Reading the interface between a minibinder and Smc

The starting design is a 70-residue minibinder that lays two helices against a mostly helical surface of the chromosome partition protein Smc, from a termite gut metagenome. All structures and binding outcomes here come from computation, with no experiment behind them.

Target sequence: MRRSENNIELINKRKTKLLTDLKKVRDRLGELNHDLRKPGSFSAREYEKLLDEYNALQIKSRNIEDSLYDEFRMYGRQIENQLKAIT

Starting binder: DDEYEEAFDQFLEIMAILQRLRKAANDGDPDEIERLRRMARRFLAEAQREFRRAYNSSDDDDDDRRRRRR

In silico complex, binder last:
Amino acid sequence: MRRSENNIELINKRKTKLLTDLKKVRDRLGELNHDLRKPGSFSAREYEKLLDEYNALQIKSRNIEDSLYDEFRMYGRQIENQLKAIT
Amino acid sequence: DDEYEEAFDQFLEIMAILQRLRKAANDGDPDEIERLRRMARRFLAEAQREFRRAYNSSDDDDDDRRRRRR
């Protein structure tokens, strides 16, 4: 296994996992946003549970995007270092 | 989100350019080295712009706790 091919496979695997997780969270947030906007469709207790899930998933969505940002910055630094190293 | 994926796919393109750059360095071809460096930096700048656009759009939408509309 060559080092460059391993890096590409690792980048692609991490990209796929993070983006898949983000899509799942965003899809559920869309469902919750729709449900929370319905007047009188749920009991107060049910609205409270939906709102709690919504808030937790908003935090999860932000954490996933922050992980994407960190990964992106790490790869950018690695690329710049490689560009400088090749003579 | 398609913009995140596009930015990461551009990183994969840049990794391929790095392999070509190593060959050009082994061949002793300084004009090709410079050309490939410029290409790699253009792709990196584009990837950064696409990622920033996706990340900033998500920031604008992140205020749903306060019943913000899209």
């Amino acid at each position: 296994m060559r080092r460059s091919e391993n890096n590409i496979e690792l980048i692609n695997k991490r990209k796929t996992k993070l983006l898949t997780d983000l899509k799942k969270v965003r899809d559920r947030l869309g469902e919750l946003n729709h449900d929370l906007r319905k007047p009188g469709s749920f009991s107060a207790r049910e609205y409270e549970k939906l709102l709690d899930e919504y808030n937790a998933l908003q935090i999860k969505s932000r954490n996933i995007e922050d992980s994407l940002y960190d990964e992106f910055r790490m790869y950018g630094r690695q690329i710049e270092n490689q560009l400088k190293a090749i003579t | 989100d398609d913009e995140y994926e596009e930015a990461f796919d551009q990183f994969l393109e840049i990794m391929a350019i790095l392999q070509r750059l190593r060959k050009a360095a082994n061949d002793g071809d300084p004009d090709e080295i410079e050309r490939l460096r410029r290409m790699a930096r253009r792709f990196l700048a584009e990837a950064q712009r696409e990622f920033r656009r996706a990340y900033n759009s998500s920031d604008d939408d992140d205020d749903d706790r306060r019943r913000r509309r899209r």

On the binder's first helix, Y4, F8 and F11 cover a largely hydrophobic stretch that includes target L19, L68, F72 and Y75. Binder L12 and M15 meet target I8, while binder L18 and L21 reach target L83 and I86, respectively. The second helix sets L44 against target I79, and F51 and Y55 around target Y69. Binder D1, D9 and R41 form salt bridges with target R26, K15 and E80, in that order. Each design below modifies the baseline, meaning the best design so far.

1. F51N is predicted to be damaging. The phenylalanine on the second helix lies against target L68, Y69 and F72, whereas the smaller, polar asparagine reaches only F72. Binder Y4 also loses its hydrogen bond to target E65, so the cost may lie partly outside position 51. The baseline stays.

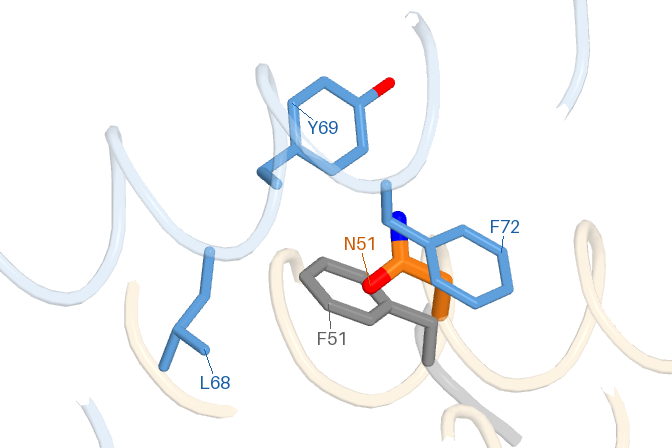
F51N near target L68, Y69 and F72, with the old side chain in gray, the new one in orange and target residues in blue. Here and below, any dashes link polar atoms that lie close in one sampled model; a bond that most other predictions lack is treated as absent in the text.

2. R65K leaves predicted affinity about the same. Neither arginine nor lysine makes a lasting target contact from this spot late in the second helix, and the positive charge is conserved. The replacement is not kept.

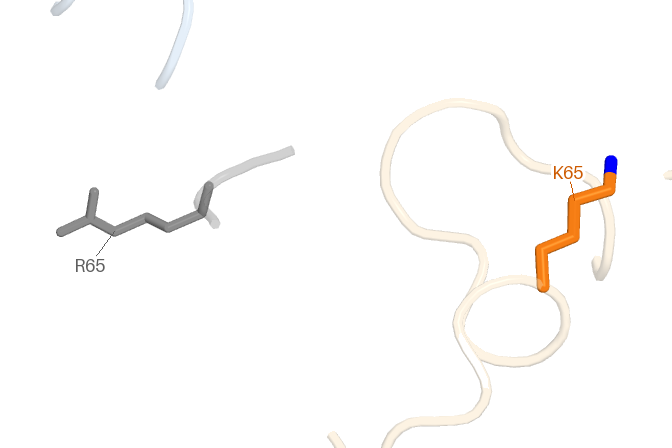
R65K, with the old binder overlaid on the new pose and no target residue near enough to draw.

3. R41K is predicted to be tolerated, without a gain. The salt bridge from the second helix to target E80 disappears, and lysine only grazes target L83. That ion pair probably adds little, as is common where water competes for the charges. The baseline keeps R41.

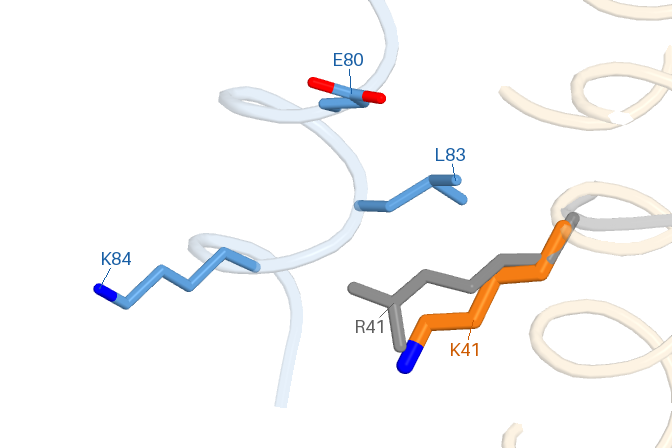
R41K beside target E80, L83 and K84.

4. With A25S, L44V and F51K together, predicted affinity is much lower. In the baseline, A25 brushes target I86 and T87, L44 rests on target I79 and E80, and F51 covers target L68, Y69 and F72. The variant cannot be placed reliably, so its contacts are unknown. A shorter side chain at 44 or a positive charge near target R73 could hurt, but neither is tested alone. All are dropped.

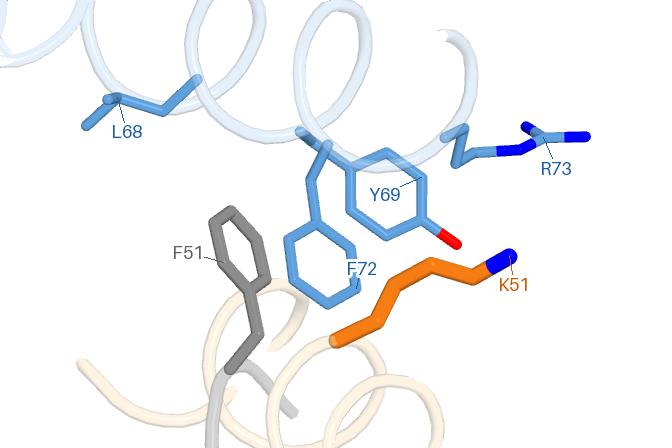
F51K overlaid on the earlier pose, with target L68, Y69, F72 and R73.

5. Y55K gives lower predicted affinity and is set aside. This second-helix tyrosine contacts target E65 and Y69 and hydrogen-bonds to target D66. Lysine keeps only Y69, forming no salt bridge with the nearby acids. The bridge from binder D1 to target R26 also goes. The ring and hydroxyl seem to suit this patch better than a flexible cation.

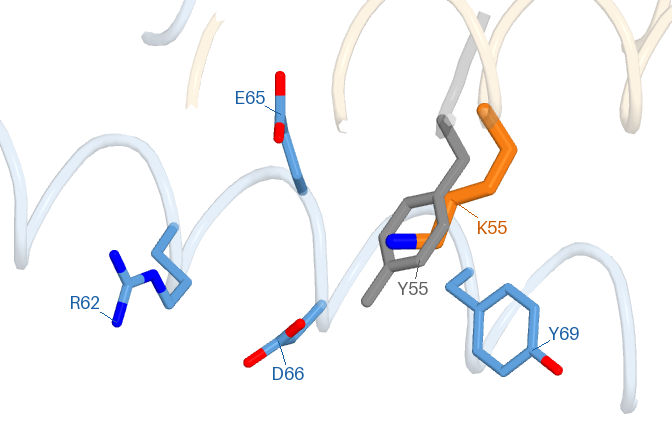
Y55K among target R62, E65, D66 and Y69.

6. The combination of D1W, R22F and A40W is predicted to be severely damaging. Beforehand, D1 at the binder's tip pairs with target R26, R22 hydrogen-bonds to target Q82 and leans on I86, and A40 sits against target L83. No dependable binding mode emerges afterward. Lost polar bonds and crowding by the new rings are both plausible causes, and the baseline stands.

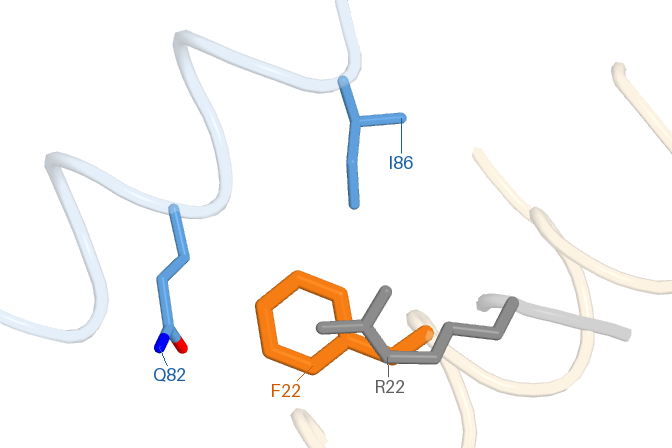
R22F next to target Q82 and I86.

7. Predicted affinity is lower with F11W. On the first helix, phenylalanine fits against target F72, Y75, G76 and I79. Tryptophan keeps all but G76, and binder D9 loses its salt bridge to target K15. The larger ring may sit less well in the shallow spot that glycine leaves on the target helix. F11 remains.

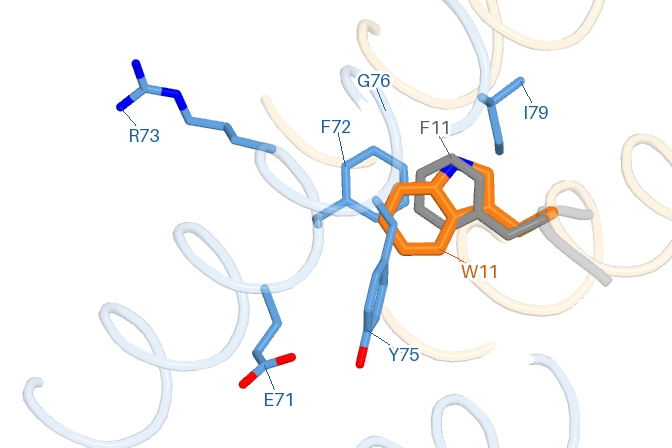
F11W with target F72, Y75, G76 and I79.

8. F51E is predicted to be strongly advantageous and becomes the baseline. Glutamate retains contact with target Y69 and F72 but gives up L68. On the other helix, binder Y4 gains target F72, and binder F8 gains target I11 and R14. Better seating of the first helix may explain why this polar replacement fares so differently from asparagine. Nearby target R73 could also favor an acid, although no salt bridge to it appears in this design.

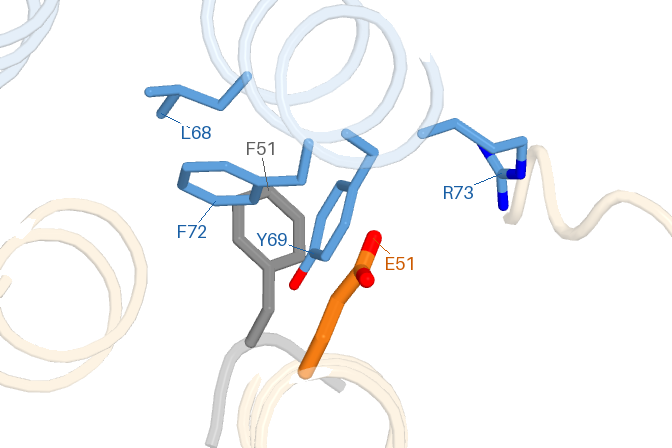
F51E near target L68, Y69, F72 and R73.

9. L21V sends predicted affinity much lower and is not kept. Both side chains touch target I86 from the first helix, so the local contacts do not explain the drop. Farther away, binder F8 loses target R14 and L19, and binder L12 loses target N12. Perhaps the shorter, beta-branched valine shifts how the helix sits.

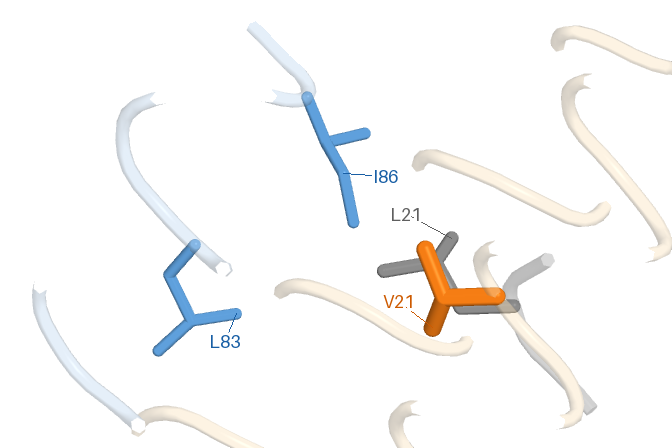
L21V beside target L83 and I86.

10. Together, D9Y, M15G and R41W are predicted to be very damaging. They remove the acid that pairs with target K15, the methionine lying on target I8, I11 and I79, and an arginine that now only skims target L83. The new complex is too uncertain to read. Glycine could leave a gap and loosen the first helix, but its share cannot be separated. None carries forward.

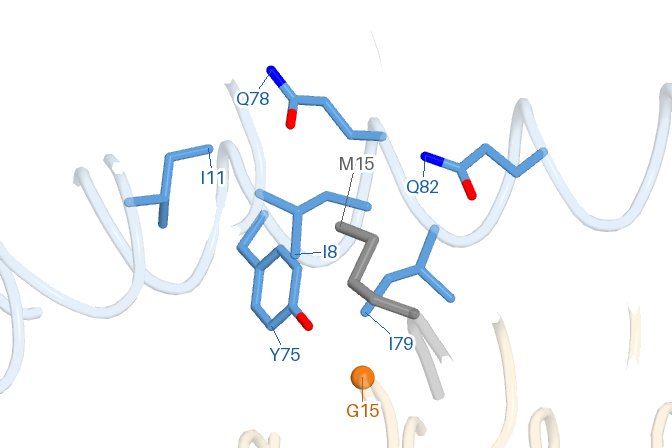
M15G among target I8, I11, Y75 and I79.

11. M15L alone yields much lower predicted affinity. Methionine spans target I8, I11 and I79, while leucine holds only I11. Both are hydrophobic, so the difference probably comes from shape: a long, flexible, unbranched chain can reach surfaces that a branched one misses. The baseline keeps M15.

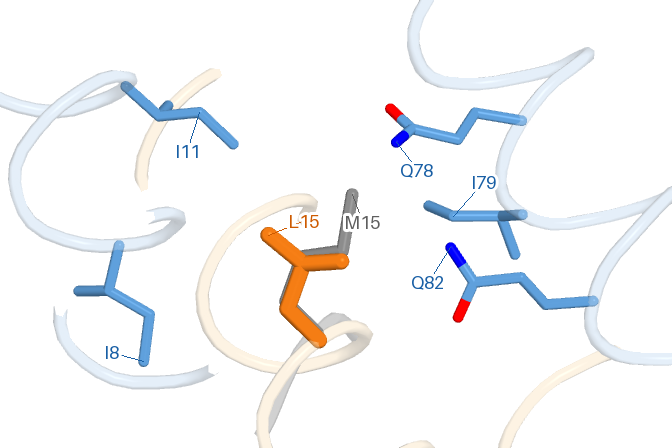
M15L with target I8, I11 and I79.

12. For D1Y, L18F and R68I, predicted affinity is far lower, and the design is discarded. In the baseline, D1 is only in glancing contact with target R26, L18 nestles among target I79, Q82 and L83, and R68 has no regular partner. No trustworthy placement is found for the variant. Crowding by the ring at 18 is one possible cause.

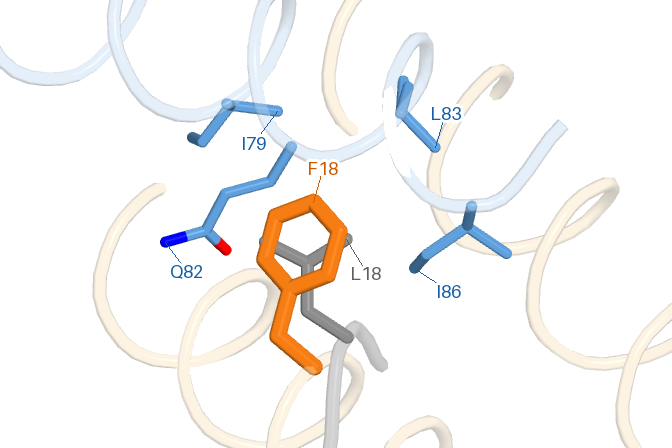
L18F among target I79, Q82, L83 and I86.

13. Combining L12Q, D31V and Y55K is predicted to be highly damaging, so the baseline holds. Binder L12 normally meets target I8, I11 and N12, binder Y55 meets target Y69, and binder D31 has no stable contact. The new contacts cannot be assigned. Y55K was already unfavorable alone, and a polar glutamine against the target's isoleucines may add to the cost.

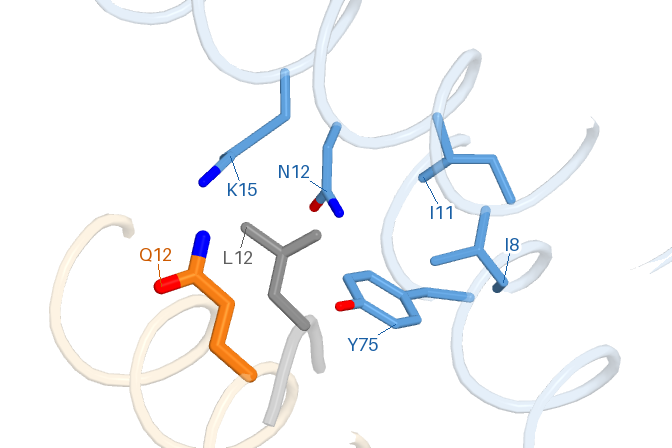
L12Q near target I8, I11 and N12.

14. With L18V, D59R and R65E, predicted affinity is higher, and all three enter the baseline. V18 keeps target Q82 and L83 but releases I79. Replacing binder D59 removes an acid close to target E65, though R59 finds no steady partner, and binder position 65 stays unengaged. Elsewhere, binder E51 gains a salt bridge to target R73, binder Q48 a hydrogen bond to target E80, and binder M15 a contact with target Y75, while some first-helix contacts lapse. Relief of charge repulsion is a reasonable guess, but no single replacement can take the credit.

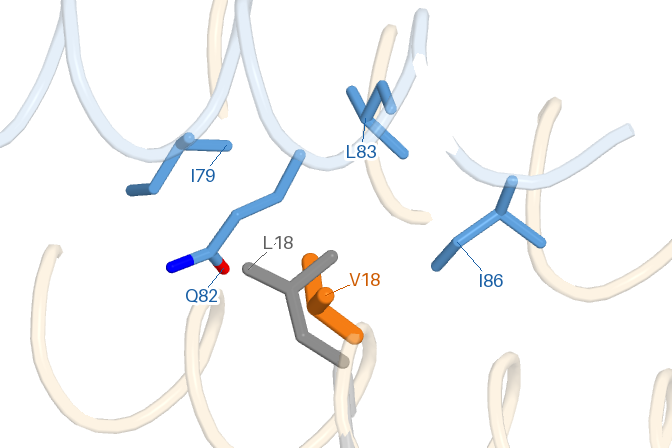
L18V among target I79, Q82, L83 and I86.

15. E51S is predicted to be tolerated, with little net change, and is not adopted. Serine retains target F72 but loses Y69 and the R73 salt bridge, and binder Y4 loses target L19 and Y69. In possible compensation, binder R52 reaches target Y69, and binder Y55 regains target E65 and D66. In this background, neither the salt bridge nor a large side chain at 51 appears essential.

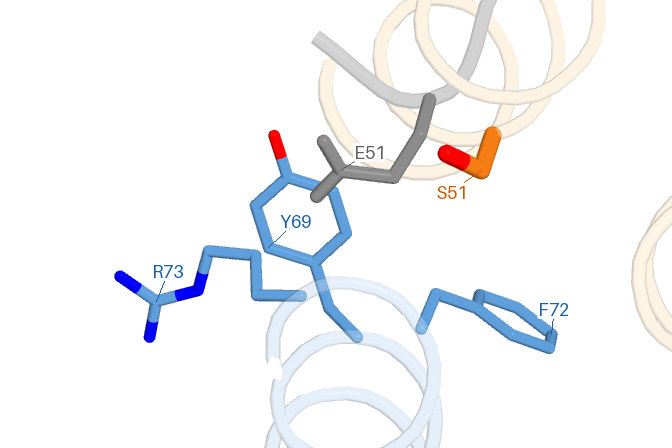
E51S beside target Y69, F72 and R73.

16. F11V, L12W and E51Q jointly give much lower predicted affinity and are dropped. They shrink the side chain on target F72 and Y75, enlarge the one on target I8 and I11, and neutralize the partner of target R73. The variant has no reliable bound arrangement. Since serine is tolerated at 51, the first-helix replacements are natural suspects, but the earlier asparagine result means glutamine cannot be cleared.

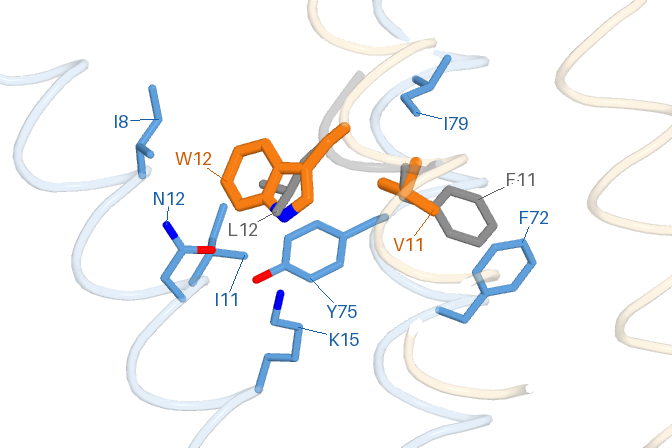
L12W and F11V with target I8, I11, F72 and Y75.

The best overall is design 14, which carries L18V, F51E, D59R and R65E. Its predicted affinity is much higher than that of the start, and its interface is modelled with confidence.

Final binder: DDEYEEAFDQFLEIMAIVQRLRKAANDGDPDEIERLRRMARRFLAEAQREERRAYNSSRDDDDDERRRRR

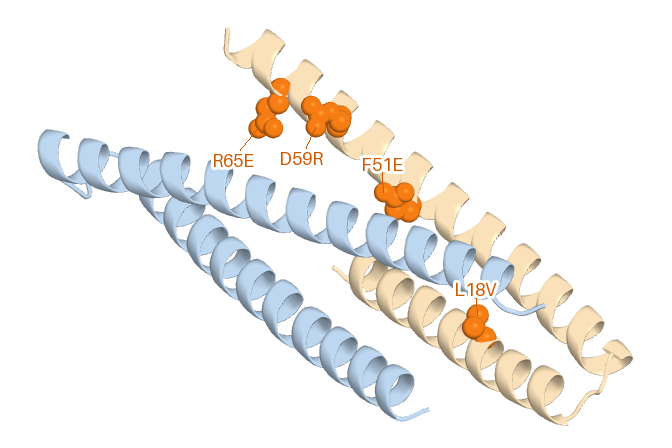
The whole final complex, with the target in pale blue, the binder in pale orange and side chains that differ from the start as orange spheres.

For this target, the predictions favor a closely fitted hydrophobic face on the binder's first helix. Aromatic Y4, F8 and F11 gather around target F72, L12 covers target I8 and I11, and flexible M15 links target I11, Y75 and I79. Shape matters along this face: phenylalanine is preferred to tryptophan at 11, methionine to leucine at 15, and leucine to valine at 21, opposite target I86. Valine is accommodated at 18, at least alongside its companion replacements.

On the second helix, the predictions favor tyrosine over lysine at 55, against target Y69, and glutamate over phenylalanine or asparagine at 51, with serine comparable in the final background. Binder positions 41 and 65 accept lysine, and avoiding an acid at 59, near target E65, may help. Be wary of changing several contact residues at once to bulkier, smaller or more polar ones, and of assuming that a conservative replacement on the hydrophobic face is harmless.